The binder covered a largely helical face of the phosphocarrier protein HPr from a Deltaproteobacteria bacterium. Two helices formed most of this surface, with a strand and adjoining loops at its margins. The binder was a nanobody of 115 residues. Both chains are numbered sequentially here, so the nanobody's positions follow no standard antibody scheme.

Target sequence: MIVEETFEIVNEKGMHARAAGKVVALAKQFESEIYLIKDGNAVDAKSILEMMTLAAAKGSKVTVRAEGRDAQTAVAAIGAVIEDKFGEEA

Starting binder sequence: EVQLVESGGGLVQTGDSLRLSCAASGSTFSGRTMAWFRQAPGKQRELVARVTSGGIAHYADFAKVRFTISRDTAKQTVYLQMSSLRPEDTAVYYCAVVKDARFYWGQGTQVTVSS

This is the structural model for those sequences.
Amino acid sequence: MIVEETFEIVNEKGMHARAAGKVVALAKQFESEIYLIKDGNAVDAKSILEMMTLAAAKGSKVTVRAEGRDAQTAVAAIGAVIEDKFGEEA
Amino acid sequence: EVQLVESGGGLVQTGDSLRLSCAASGSTFSGRTMAWFRQAPGKQRELVARVTSGGIAHYADFAKVRFTISRDTAKQTVYLQMSSLRPEDTAVYYCAVVKDARFYWGQGTQVTVSS
Repeated sequence: MIVEETFEIVNEKGMHARAAGKVVALAKQFESEIYLIKDGNAVDAKSILEMMTLAAAKGSKVTVRAEGRDAQTAVAAIGAVIEDKFGEEA
Repeated sequence: EVQLVESGGGLVQTGDSLRLSCAASGSTFSGRTMAWFRQAPGKQRELVARVTSGGIAHYADFAKVRFTISRDTAKQTVYLQMSSLRPEDTAVYYCAVVKDARFYWGQGTQVTVSS
């Protein structure tokens, strides 16, 4: 099963190291392969090194794509973290 | 300390309406997207709907017309209003949230729609 959905980065600092770390930690809980895609560049959501290369600032559109048995849950979970500003106030 | 408690399921007839509730602890609810998933026998869990802390709702295609997700911040509760129920809506319905980079489910509430 393949699921993807596009989300906007809404926190002031964007997808910096702490935010990327939260995404990686969450992504590792799912069986599915998970990628974040920005400007045609896909990175493995389970790799902190790849995630750090994404450079997604506030206002960026990022597509979350998951392939596997729990793909719907994985996309929804990662999307929720993005929508919830990675737990940041601003 | 994440607590999600679903309620409102039951046995209903085709065409009926049903409202599910999910009570969440205050530290769980505030500032977070809340979601409903469902799992039919022999199938994988699938997203039904989610609602952001700002009240923006997103729906799976099958749910867009017949289901409404909403939240009540004062009661720390998220709802799923289901209308025009069909036998294929028979499933266990789960409330879900991400907190502290962890994904949590409630215990689920059974919805059974008879012909």

All structures and outcomes described here were computed predictions, and binding was never measured.

The target offered a nonpolar patch, made of L26, F30, A77, A80 and V81, beside an acidic edge of E5, E83 and D84. In the starting model, the binder's CDR3 lay on the patch through V98 and F103, while T33 of CDR1 and R50 and T52 of CDR2 met the edge. Framework residues of the binder rested on the target's R69, Q72 and T73. In each trial, a script made swaps in the template, meaning the best design up to that point, and the variant was compared with it.

## Trial 1: F103L

The F103L variant was predicted to bind more strongly than the starting design, and became the template. In CDR3, the binder's phenylalanine had packed against the target's F30, T73 and A77, whereas leucine retained only F30. Lost contacts do not explain a gain, although a smaller nonpolar side chain may have fitted more comfortably.

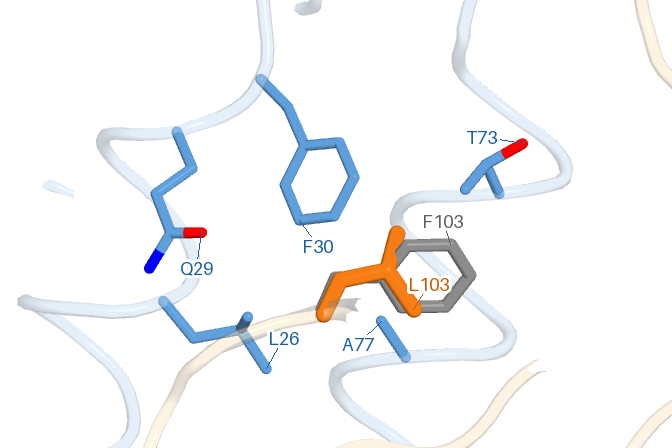
The F103L swap near target L26, Q29, F30, T73 and A77, with the old side chain gray, the new one orange and target residues blue. The close-ups each come from a single predicted structure, whose polar contacts are dashed; the description keeps to bonds found in a majority of the models.

## Trial 2: L103I

With L103I in place, predicted binding weakened, and leucine was kept. Isoleucine no longer packed on the target's F30 and only grazed L26, Q29, T73 and A77. The two side chains are isomers, so shape probably mattered: isoleucine branches nearer the backbone and may have reached the aromatic ring less easily.

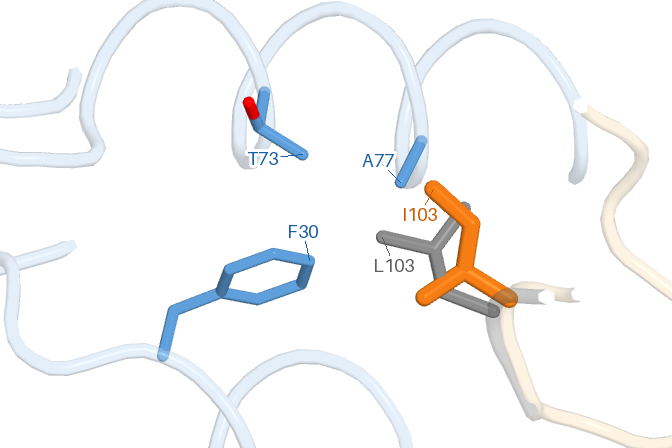
The L103I swap beside target F30, T73 and A77.

## Trial 3: G31N/T33S

The G31N/T33S pair underperformed the template in the prediction and was dropped. Within CDR1, position 31 only brushed the target's D84 before and after. Serine at 33 preserved threonine's packing on target A80 and its hydrogen bonds to D84, but lost the bond to E83. That loss may have outweighed new packing of binder R32 on D84, though neither swap was tested alone.

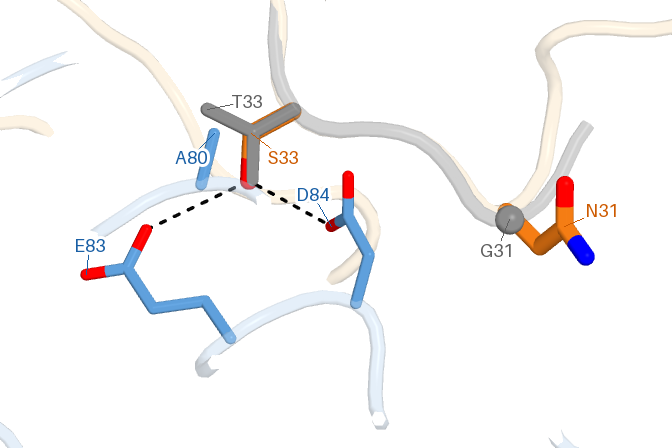
The T33S and G31N swaps with target A80, E83 and D84.

## Trial 4: T33A/R50L

The T33A/R50L variant was expected to bind far less strongly than the template, and could not be placed reliably on the target. Alanine removed the hydroxyl with which binder T33 had engaged the acidic edge. Leucine removed the charge behind binder R50's salt bridges to target E5 and E83. Either change could have left those carboxylates without suitable partners.

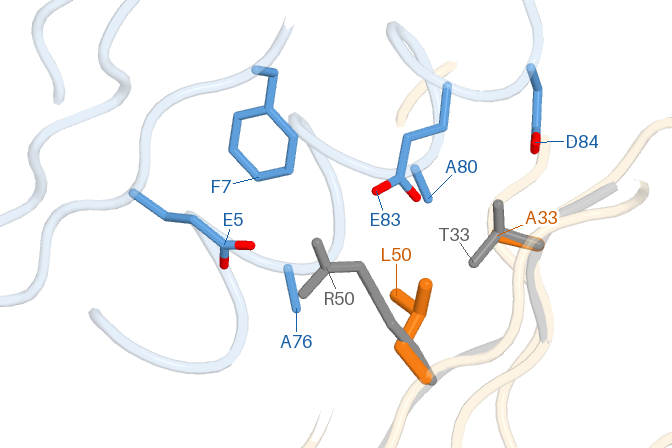
R50L and T33A laid onto the earlier design's pose, near target E5, F7, A76, A80, E83 and D84.

## Trial 5: H58V/A101V

With H58V/A101V, modelled binding improved, and both swaps entered the template. Position 58 in CDR2 remained at the fringe of the target's E5. Valine at 101 in CDR3 kept alanine's packing on target K22 and its backbone hydrogen bond to Q29. Elsewhere, binder R50 gained packing on E83, while binder V98 lost it on V81. These small shifts did not reveal which swap helped.

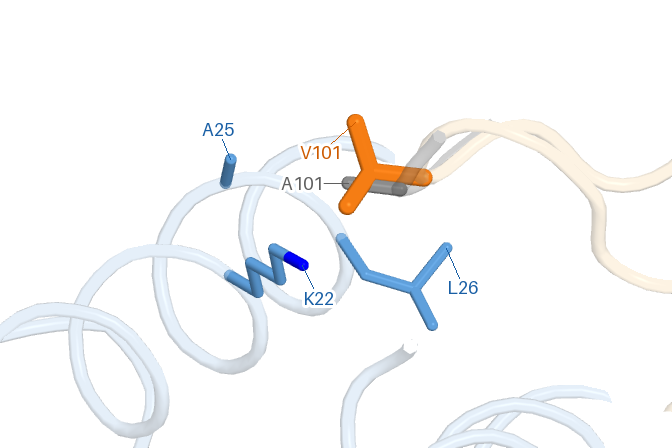
The A101V swap beside target K22, A25 and L26.

## Trial 6: S30H/M34V

The S30H/M34V pair outperformed the template in the prediction and was carried forward. Neither CDR1 position touched the target consistently, before or after, but binder V98 recovered its packing on target V81. An indirect effect on loop conformation was plausible, although it could not be assigned to either swap.

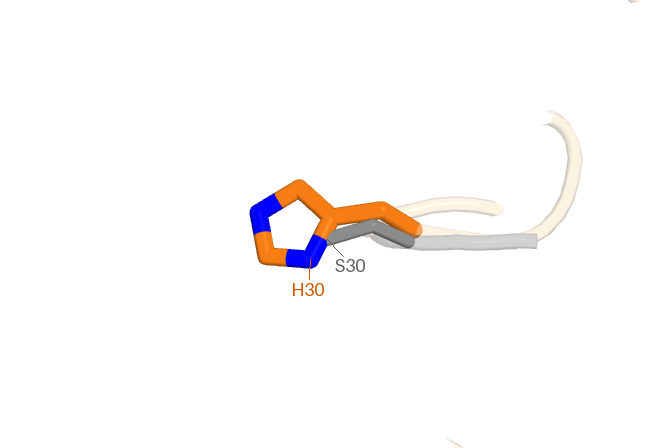
The S30H swap, with no target residue close enough to be drawn.

## Trial 7: T33K/R102H

Predicted binding of the T33K/R102H variant was far weaker than that of the template, and its position on the target was uncertain. The binder's R102, in CDR3, had only skimmed target Q29, making the loss of T33 the likelier cause. Lysine might seem suited to the target's E83 and D84, but it was probably too long for a site where threonine also lay against A80.

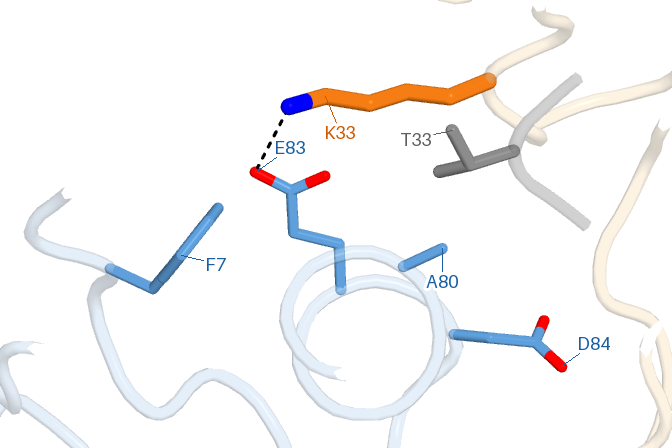
The T33K swap near target F7, A80, E83 and D84.

## Trial 8: V58Y

With V58Y in place, the binder was expected to hold the target about as well as before, and valine stayed. A glancing contact with target E5 gave way to an equally light one with E83. The position apparently had room for an aromatic ring but offered it little to pack against.

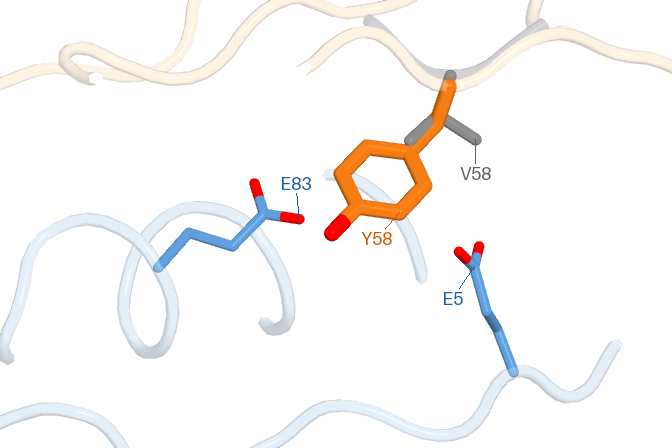
The V58Y swap with target E5 and E83.

## Trial 9: T52N/V58A

The T52N/V58A pair fell short of the template in the prediction. In CDR2, threonine at 52 had packed on the target's E83, which asparagine scarcely reached, and alanine at 58 lost the faint contact with E5. Binder T33 also lost its hydrogen bond to E83, while binder R32 and F37 lost packing on target D84 and A76, respectively. The whole interface may have loosened, with neither swap separable as the cause.

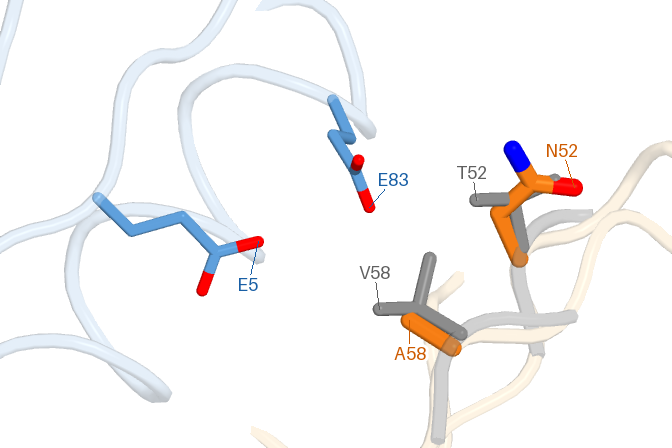
The T52N and V58A swaps beside target E5 and E83.

## Trial 10: G54S/V101A

The G54S/V101A variant appeared in the model to bind about as strongly as the template, which was retained. Position 54 in CDR2 made no lasting contact as either residue. Alanine at 101 gave up the packing that valine by then made on target A25, but kept K22 and the backbone bond to Q29. Unless the swaps offset each other, valine's extra bulk contributed little.

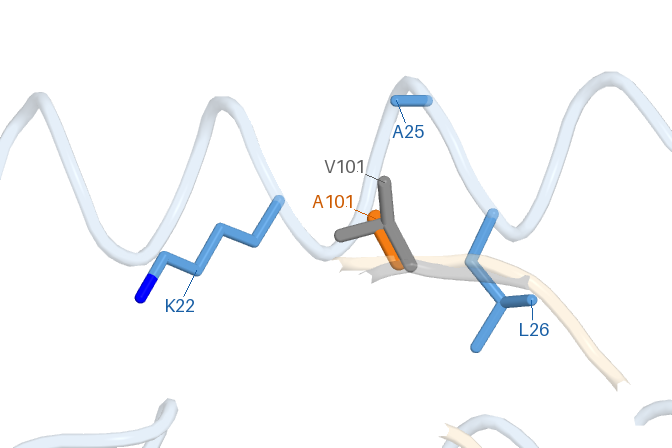
The V101A swap near target K22, A25 and L26.

## Trial 11: T33M/V98L

With T33M/V98L, predicted binding was much worse, and no dependable binding geometry emerged. Both swaps enlarged side chains in close contact with the target: binder T33 at A80 and the acidic edge, and binder V98 on L26, A77 and V81. Crowding was a plausible cause, as was methionine's lack of a hydroxyl.

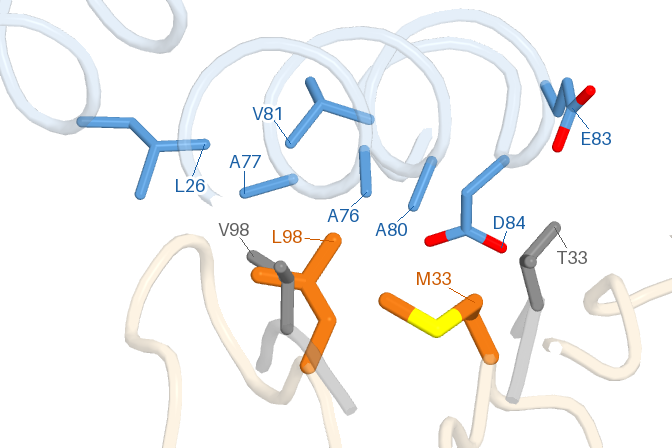
The V98L and T33M swaps among target L26, A76, A77, A80, V81, E83 and D84.

## Trial 12: V98L/R102N

The V98L/R102N pair ranked below the template in predicted binding. Leucine still packed on the target's L26 and V81 but traded A77 for A80, while asparagine at 102 lost arginine's marginal contact with Q29. Valine may have fitted the patch better, although the swaps were not separated. Since V98L was compatible with a defined pose here, T33M probably contributed to the larger loss in the preceding trial.

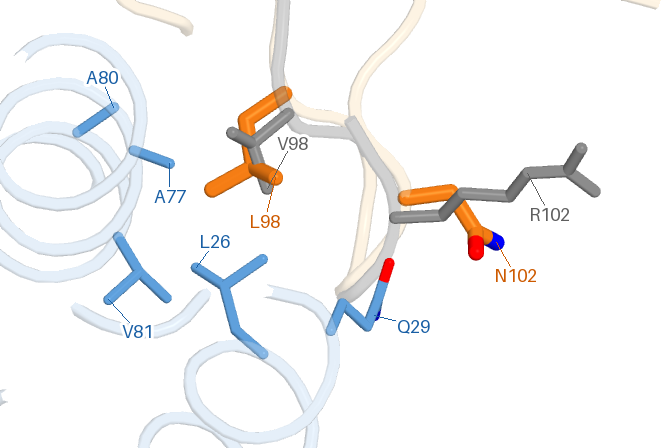
The V98L and R102N swaps with target L26, Q29, A77, A80 and V81.

## Trial 13: R32K

The R32K variant was predicted to bind about as strongly as the template, and arginine remained. Lysine packed against the target's D84 just as arginine had. Both are long and positively charged, which should suit an acidic neighbor, and the guanidinium group itself seemed dispensable.

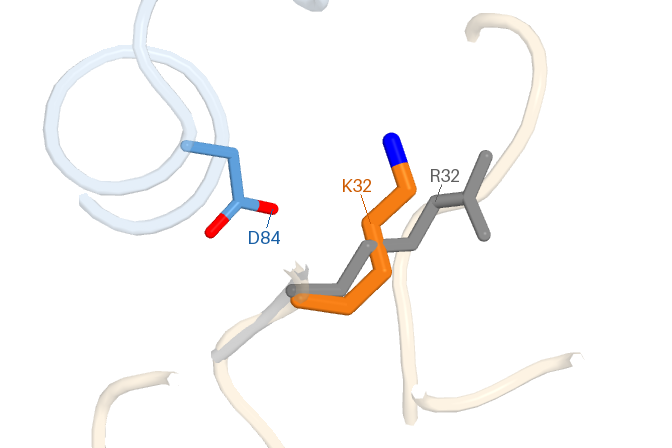
The R32K swap beside target D84.

## Trial 14: T33V

With T33V alone, modelled binding became far weaker. Valine resembles threonine in shape but carries a methyl in place of the hydroxyl. It preserved packing on target A80 and the backbone bond to D84, yet lost the side-chain hydrogen bonds to E83 and D84. Binder R50 and T52 also stopped packing on E83, and a new bond from binder Q44 to the backbone of target R69 did not compensate. This was the clearest evidence that the hydroxyl anchored the binder at the acidic edge.

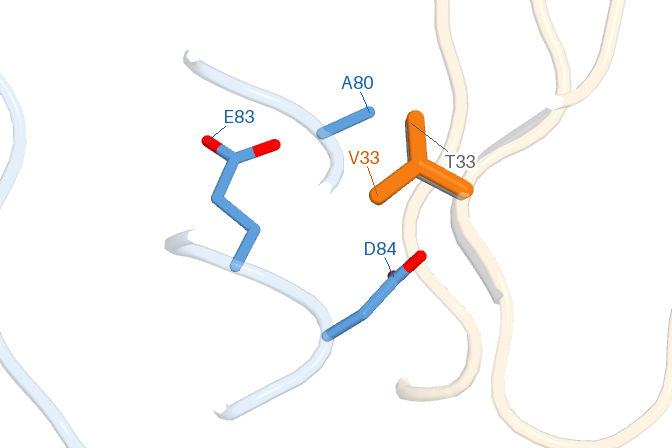
The T33V swap near target A80, E83 and D84.

## Trial 15: R32N

R32N underperformed the template by a wide margin in the prediction. The shorter, neutral asparagine made only slight contact with the target's D84, and the neighboring binder T33 lost its hydrogen bond to E83. A long basic residue at 32 may therefore have helped to hold CDR1 in position.

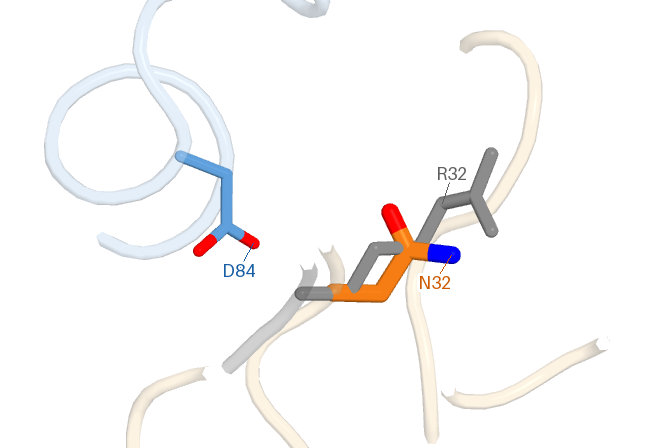
The R32N swap with target D84.

## Trial 16: V58I

The V58I variant showed about the same predicted affinity as the template and was not adopted. Isoleucine brushed the target's E5 and E83 without packing firmly on either. Like the tyrosine tried earlier, it suggested that added bulk at this peripheral position made little difference.

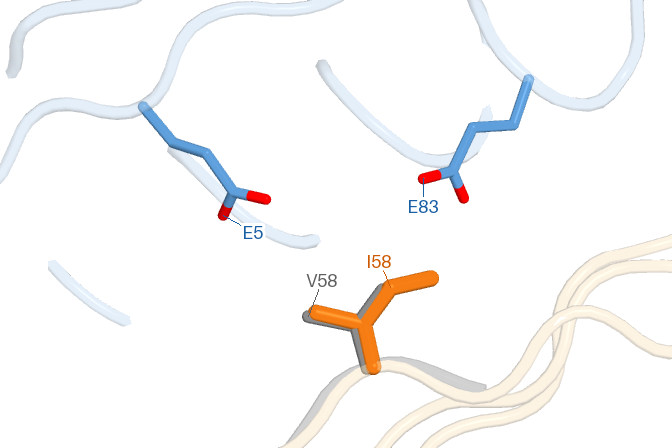
The V58I swap beside target E5 and E83.

## Trial 17: R32Y/R50S

With R32Y/R50S in place, expected binding fell sharply, and the model did not settle on a pose. Binder R32 had lain against target D84, while binder R50 had formed salt bridges with E5 and E83 and packed on F7 and E83. Both positive charges were removed from the acidic edge, and serine was probably too short to replace any of R50's contacts.

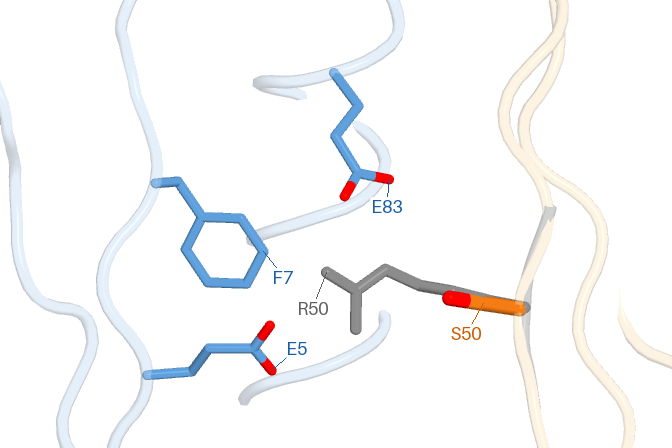
R50S laid onto the earlier design's pose, near target E5, F7 and E83.

## Trial 18: V98S/V101M

The V98S/V101M pair ranked far below the template in predicted binding, again without a trustworthy pose. Serine put a small polar group where binder V98 had covered the target's L26, A77 and V81, probably a poor exchange on a nonpolar surface. Methionine at 101 might also have crowded target K22 and A25, so the cause remained unresolved.

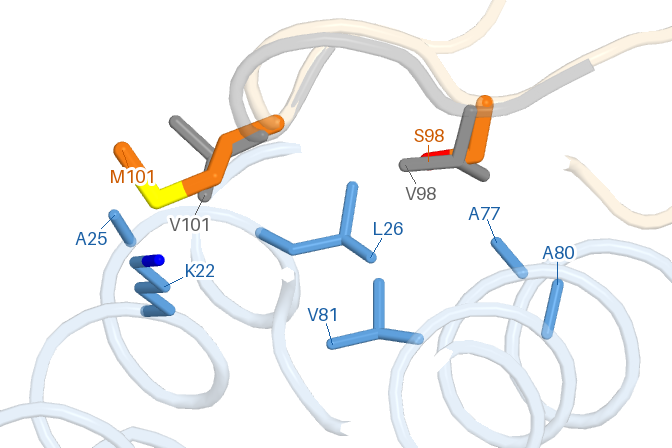
The V101M and V98S swaps among target K22, A25, L26, A77, A80 and V81.

## Trial 19: R32Y

On its own, R32Y was predicted to bind less strongly than the template. Tyrosine only grazed the target's D84, consistent with a preference for a long, flexible, basic side chain. The loss was milder than with R32Y/R50S, implying that removal of binder R50 had added to the damage there.

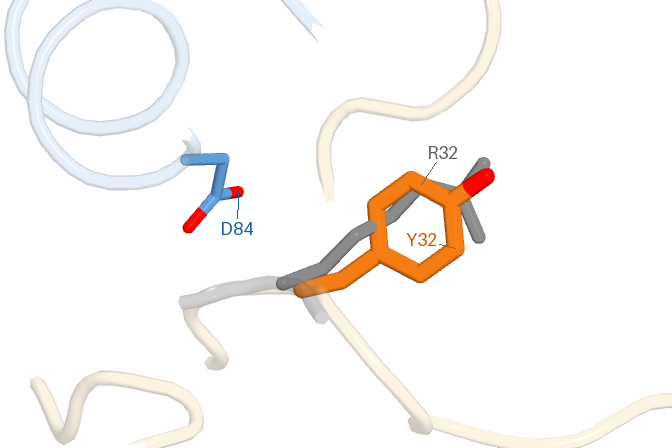
The R32Y swap beside target D84.

## The resulting design and the target's preferences

The best design overall was the template established in trial 6, carrying S30H/M34V/H58V/A101V/F103L. It was predicted to bind far better than the starting nanobody, with a confidently modelled interface.

Final binder sequence: EVQLVESGGGLVQTGDSLRLSCAASGSTFHGRTVAWFRQAPGKQRELVARVTSGGIAVYADFAKVRFTISRDTAKQTVYLQMSSLRPEDTAVYYCAVVKDVRLYWGQGTQVTVSS

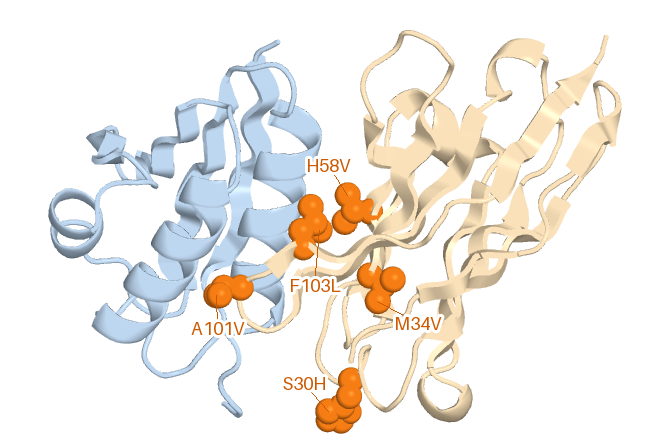
The final complex, with the target pale blue, the binder pale orange and side chains that differ from the start shown as orange spheres.

At the acidic edge, the predictions favored threonine at binder position 33, where it both packed on target A80 and hydrogen-bonded to E83 and D84. They also favored arginine or lysine at 32 beside D84 and, on the evidence of paired swaps, arginine at 50 bridging E5 and E83 and threonine at 52 against E83.

On the nonpolar patch, the predictions favored compact hydrophobic side chains. Leucine at binder position 103 suited target F30 better than phenylalanine or isoleucine did, and valine at 98 seemed to suit L26, A77 and V81. Alanine or valine served at binder position 101, whose backbone bonded to target Q29, and position 58 accepted valine, isoleucine or tyrosine. The binder's framework residues F37, Q44, L47 and W105 completed the interface but were never varied.

The predictions argued most firmly against removing the hydroxyl at binder position 33 or the positive charges at 32 and 50. More tentatively, they disfavored bulky residues at 33 and a larger or polar residue at 98.